Biochemist: The target is a bacterial DUF6378 domain-containing protein, and the binder is a nanobody.

Target sequence: MTNKRAECLDKAKECVCQSRESDHGSPEDSFKTIASLWTGYLDKTVTPTDVCMMMALLKVARVKTGHGKDDSFIDLAGYAACGMEVNRRADRLEQIQEIAEVSYE

Starting nanobody: ELQLVESGGGLVQAGGSLTVSCAASGDLSGITSWGWSRQAPGKERELVAEIILGRKIKYADTVKGRFTISRDNAKNTLYLQMNSLKPEDTAMYYCAAAQLHKYYVSHHWGQGTQVTVSG

Predicted structure:
Amino acid sequence: MTNKRAECLDKAKECVCQSRESDHGSPEDSFKTIASLWTGYLDKTVTPTDVCMMMALLKVARVKTGHGKDDSFIDLAGYAACGMEVNRRADRLEQIQEIAEVSYE
Amino acid sequence: ELQLVESGGGLVQAGGSLTVSCAASGDLSGITSWGWSRQAPGKERELVAEIILGRKIKYADTVKGRFTISRDNAKNTLYLQMNSLKPEDTAMYYCAAAQLHKYYVSHHWGQGTQVTVSG
């Protein structure tokens, strides 16, 4: 299927799944790192899910102001996929513990 | 691609001062954290000081008031001024940076520079 909906999802999948995890770590590990940095910067707890949602909102804003570039939609889908992964209910207590440890460093 | 090279380590007596430097080269885009970590023999690596998003500075409690982190953007160089050094500060000091990409963060560090505090 080569319609624009399928193209967007296929490209987002390539972007989020083709990362060199052995070279750069998993997306989940990276979003934990970003959340730690943003927590330290803001002096307010930021979770990995928050990072994914804030990046998604950035892409929404770019669509609103940038006249509908394909990359913004592809990126939005990518952050939604990453958000689903980091927002696992089974890991909720683990995420809270990691964020608390980062906040006290 | 981002490369970090430390220099300025050495032997210094307790109570003395030393400045270590970290020169950055290559692709500098997306650096979200740039700072110093250290590792003493038999201990875990610990964060010493960092500059977050080029603006927010954080220090480990054990070095607050004694160490100062700074950067020179024209030279792409990070500094750690260490005053009132104690034997406990003896460690390999690593320059470290976190570089943000779209869906991942890459971590970079140099080979380290040894700081030894005697007395």

Where is the site?

Structural biologist: On a mostly helical surface of the target. All structures and effects on binding here are computational predictions, not measurements. Residues are numbered sequentially along each chain, without an antibody numbering scheme.

Biochemist: Is the nanobody mutant S33R/A98S better, worse or the same as the start?

Structural biologist: Predicted to be worse. It adds a long cation to CDR1 and a hydroxyl to CDR3. Neither design docks reliably, so contacts cannot say why.

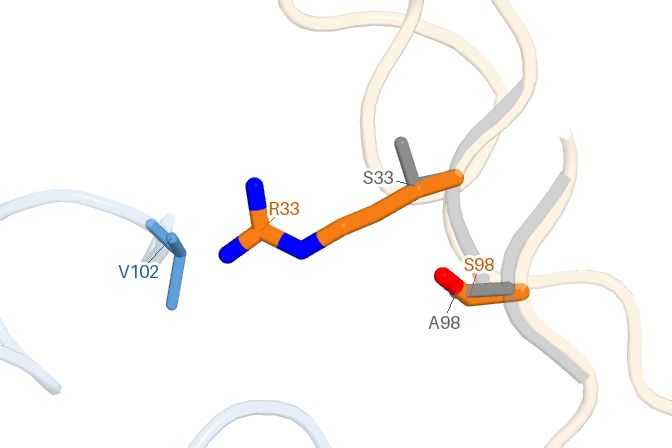
S33R/A98S near target V102, with the old binder laid onto the new pose, old side chains in gray, new ones in orange and target residues in blue. Dashes in these pictures mark polar contacts in a single prediction; the text follows the consensus of the predictions, so the two can differ.

Biochemist: Does L53W/V105S disrupt association?

Structural biologist: Yes, modelled association suffers. CDR2 gains a bulky ring while CDR3 trades a hydrophobic side chain for a small polar one. The placement remains uncertain, and I cannot separate the edits.

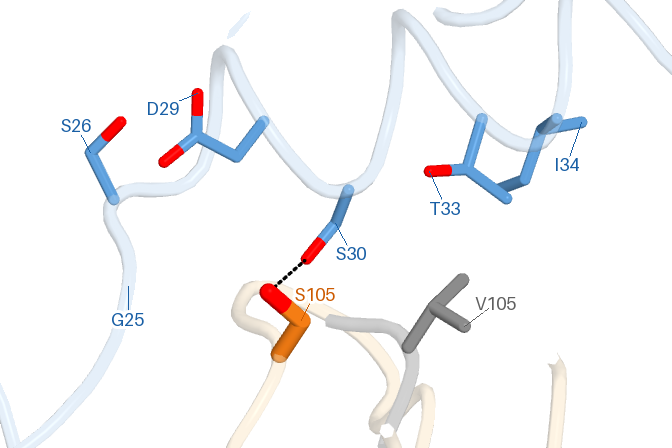
V105S with target S30, T33 and I34.

Biochemist: What consequence does K58R/K102R have?

Structural biologist: Predicted binding weakens, so the start remains the current lead. Both edits keep the positive charge in a broader group, but there is no dependable pose to interpret.

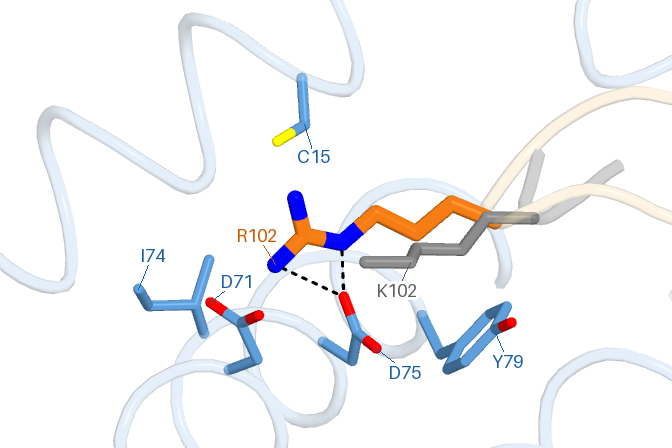
K102R with target D71, D75 and Y79.

Biochemist: I only have budget for improvements. Does Y104F qualify?

Structural biologist: It qualifies; computed binding goes up, making this the current lead. The nanobody now takes a well-defined pose, with F104 in CDR3 against target H24. Only a hydroxyl is removed, which suggests that group is poorly accommodated here.

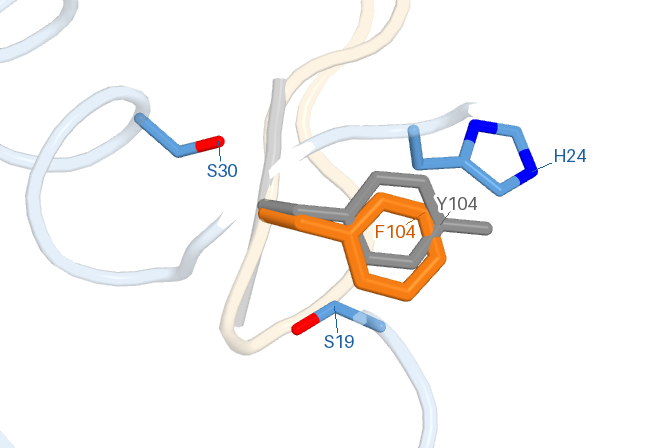
Y104F with target S19, H24 and S30.

Biochemist: Summarise the effect of adding K56I/V105W.

Structural biologist: Greatly reduced binding, as modelled. In the current lead, binder K56 lies against target Y41 and forms a salt bridge with D43. Binder V105 nestles against target S30 and I34, with a backbone hydrogen bond to S30. The mutant has no reliable pose; lost charge, added bulk or both could be responsible.

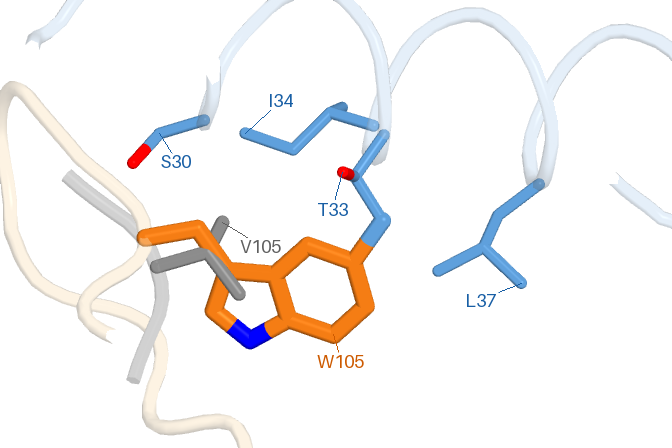
V105W with target S30, T33, I34 and L37.

Biochemist: Give me a call on V105T: keep, cut or indifferent?

Structural biologist: Cut; predicted binding worsens sharply, and the docking becomes uncertain. Threonine has nearly valine's shape but replaces a methyl with a hydroxyl. I infer that the surface around target I34 prefers a nonpolar partner.

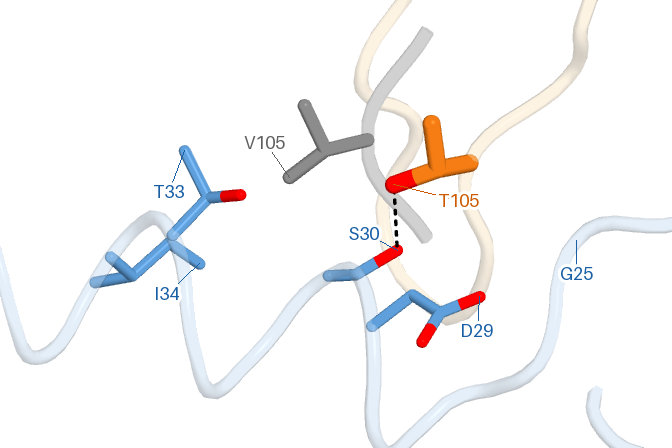
V105T with target D29, S30, T33 and I34.

Biochemist: How does Y103L compare with the current lead?

Structural biologist: Far worse, by prediction. Binder Y103 fits among target C15, V16, P27, G78, Y79 and C82, and hydrogen-bonds to the backbone of D75. Leucine offers neither the broad ring nor the hydroxyl, which may be why the mutant finds no settled position.

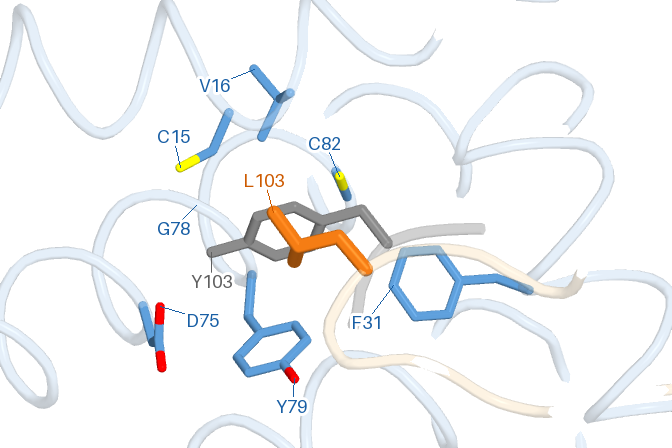
Y103L with target C15, V16, D75, G78, Y79 and C82.

Biochemist: Does K102F disrupt association?

Structural biologist: Yes, severely in the model. Binder K102 forms a salt bridge with target D75 and a backbone hydrogen bond to Y79. Phenylalanine would put a rigid, uncharged ring beside that carboxylate, a plausible reason the pose is no longer trustworthy.

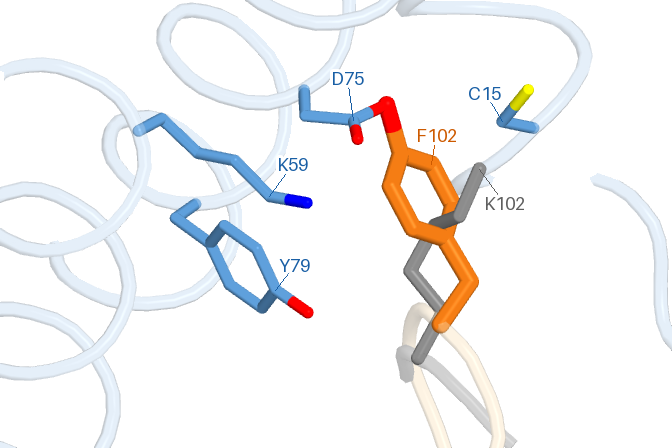
K102F with target C15, K59, D75 and Y79.

Biochemist: What does A98I do to binding?

Structural biologist: It is expected to strengthen it, and joins Y104F in the current lead. Alanine at this CDR3 position only grazes target L37, whereas isoleucine rests on both T33 and L37. Binder T32 also gains contact with target L37, and binder V105 with target T33. The larger hydrophobe seems to fill a gap beside the helix.

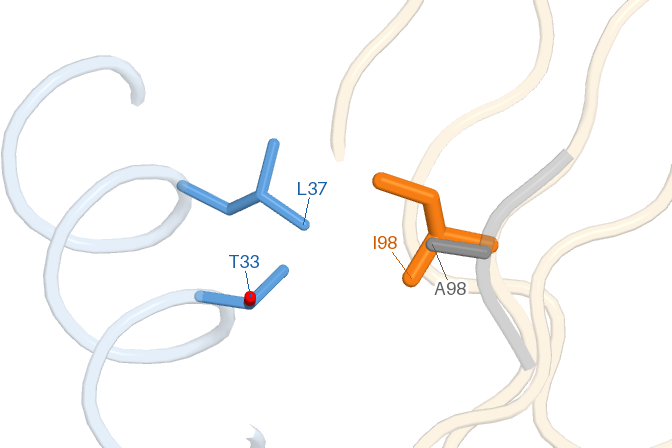
A98I with target T33 and L37.

Biochemist: Does L53V earn a place in my budget?

Structural biologist: It doesn't; computed binding goes down. Valine still touches target Y41, and binder K56 gains a hydrogen bond to the backbone of target G40, but binder T32 and I52 both lose target L37. The shorter side chain may change how CDR2 sits.

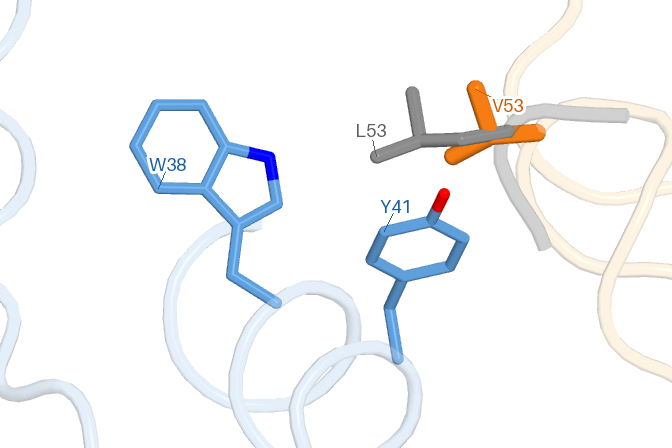
L53V with target W38 and Y41.

Biochemist: How would you sum up R55G?

Structural biologist: Much reduced binding is predicted. Binder R55 merely brushes target Y41, and glycine makes no lasting contact, so the direct loss explains little. Elsewhere, binder T32 and S33 lose target L37 and binder I52 loses target Y41, although binder K56 gains a hydrogen bond to the target's G40 backbone. Perhaps glycine's flexibility loosens CDR2 and shifts its neighbours.

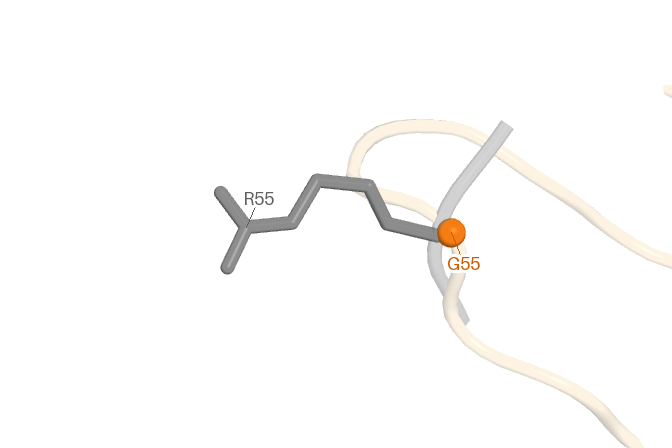
R55G, with the old binder laid onto the new pose and no target residue near enough to draw.

Biochemist: Keep, cut or indifferent on V105L?

Structural biologist: Cut; modelled binding worsens. Leucine retains target S30, T33 and I34 and adds a backbone hydrogen bond to H24, and new packing appears elsewhere. However, binder I98 loses target T33, while binder K58 and K102 lose their hydrogen bonds to target G40 and Y79, respectively. The extra length may displace other parts of the interface.

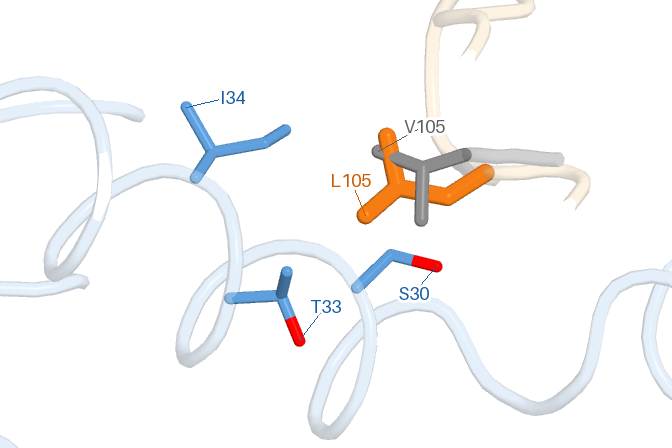
V105L with target S30, T33 and I34.

Biochemist: Is K102V better, worse or the same?

Structural biologist: Worse, in the prediction. Valine sits against target D75 and Y79 and preserves the backbone hydrogen bond, but the salt bridge is gone. Packing apparently cannot replace lysine's charge pair.

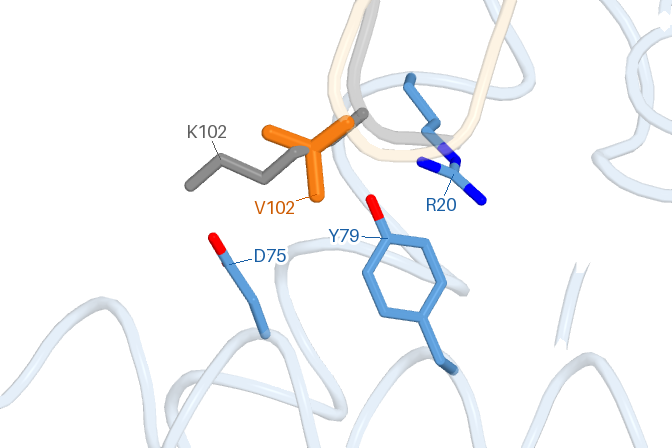
K102V with target R20, D75 and Y79.

Biochemist: Is association disrupted by V105Q?

Structural biologist: Yes, predicted association falls steeply. Valine's fit against target S30, T33 and I34 gives way to an uncertain pose. Glutamine is both longer and more polar, combining the apparent drawbacks of leucine and threonine.

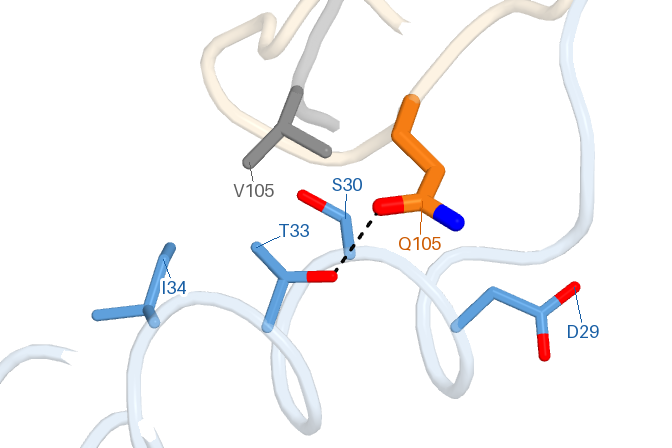
V105Q with target D29, S30, T33 and I34.

Biochemist: What follows from K56E/F104Q?

Structural biologist: Computed binding becomes far weaker. Binder E56 still meets target Y41, but the salt bridges from binder positions 56 and 58 to target D43 disappear. Binder Q104 trades the ring's packing against target R20 and H24 for a hydrogen bond to the backbone of G25. Charge repulsion and the missing ring are both plausible causes, and neither is isolated.

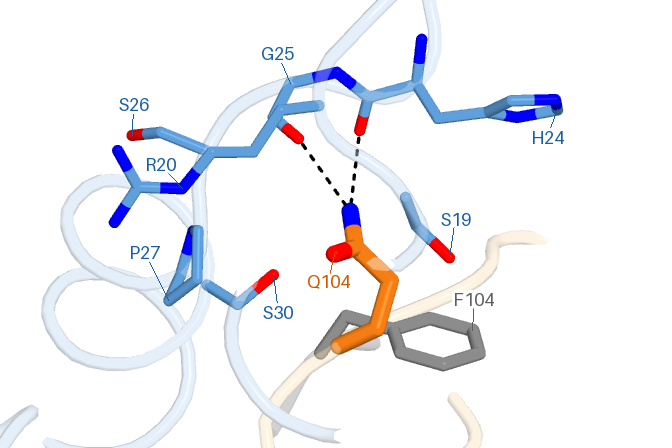
F104Q with target R20, H24 and G25.

Biochemist: Does L100F/F104W qualify for the budget?

Structural biologist: It qualifies; predicted binding goes up, and both edits enter the current lead. Binder L100 touches only target I34, while F100 also reaches F31 and M55. Binder W104 keeps target H24 but loses R20. Fuller coverage of the hydrophobic patch could explain the gain, though neither edit can be credited alone.

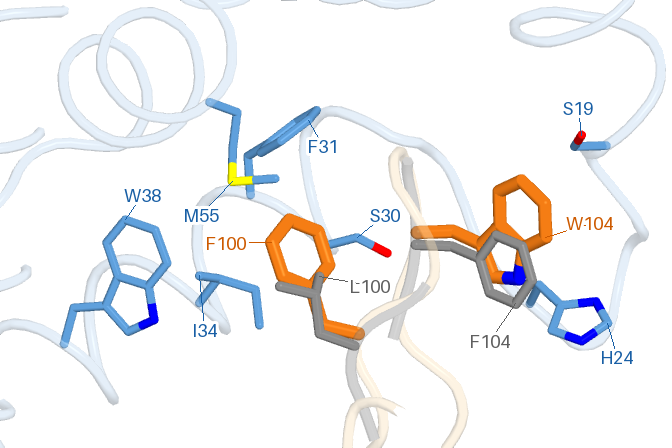
L100F/F104W with target H24, F31, I34 and M55.

Biochemist: Which design is best overall?

Structural biologist: The one carrying A98I/L100F/Y104W, with position 104 changed by way of phenylalanine. It ranks far above the start, and its interface is confidently predicted.

Final sequence: ELQLVESGGGLVQAGGSLTVSCAASGDLSGITSWGWSRQAPGKERELVAEIILGRKIKYADTVKGRFTISRDNAKNTLYLQMNSLKPEDTAMYYCAAIQFHKYWVSHHWGQGTQVTVSG

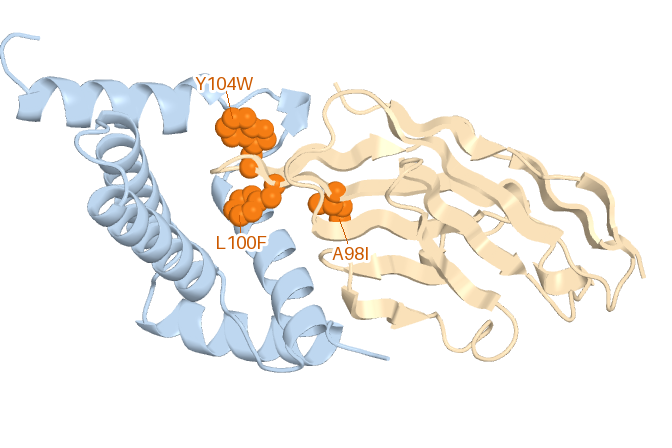
The final complex, with the target pale blue, the binder pale orange and the A98I/L100F/Y104W side chains as orange spheres.

Biochemist: What does this target want from a binder?

Structural biologist: The predictions favor a largely hydrophobic, aromatic CDR3. Binder I98 covers target T33 and L37, and binder F100 meets target F31, I34 and M55. Binder Y103 supplies a ring against target C15, V16, G78, Y79 and C82, plus a hydrogen bond to the D75 backbone. Phenylalanine or tryptophan at binder 104 faces target H24, and a compact valine at binder 105 fits target S30, T33 and I34.

They also favor binder lysines at 102 and 56, paired with target D75 and D43. Binder T32, S33, I52 and L53 provide support along the target helix around L37 and Y41.

They disfavor polar or larger side chains at binder 105, uncharged replacements at 102, leucine at 103, tyrosine at 104, valine at 53 and glycine at 55. Removing or reversing the charge at 56 also looks unfavorable, though that evidence comes only from paired edits.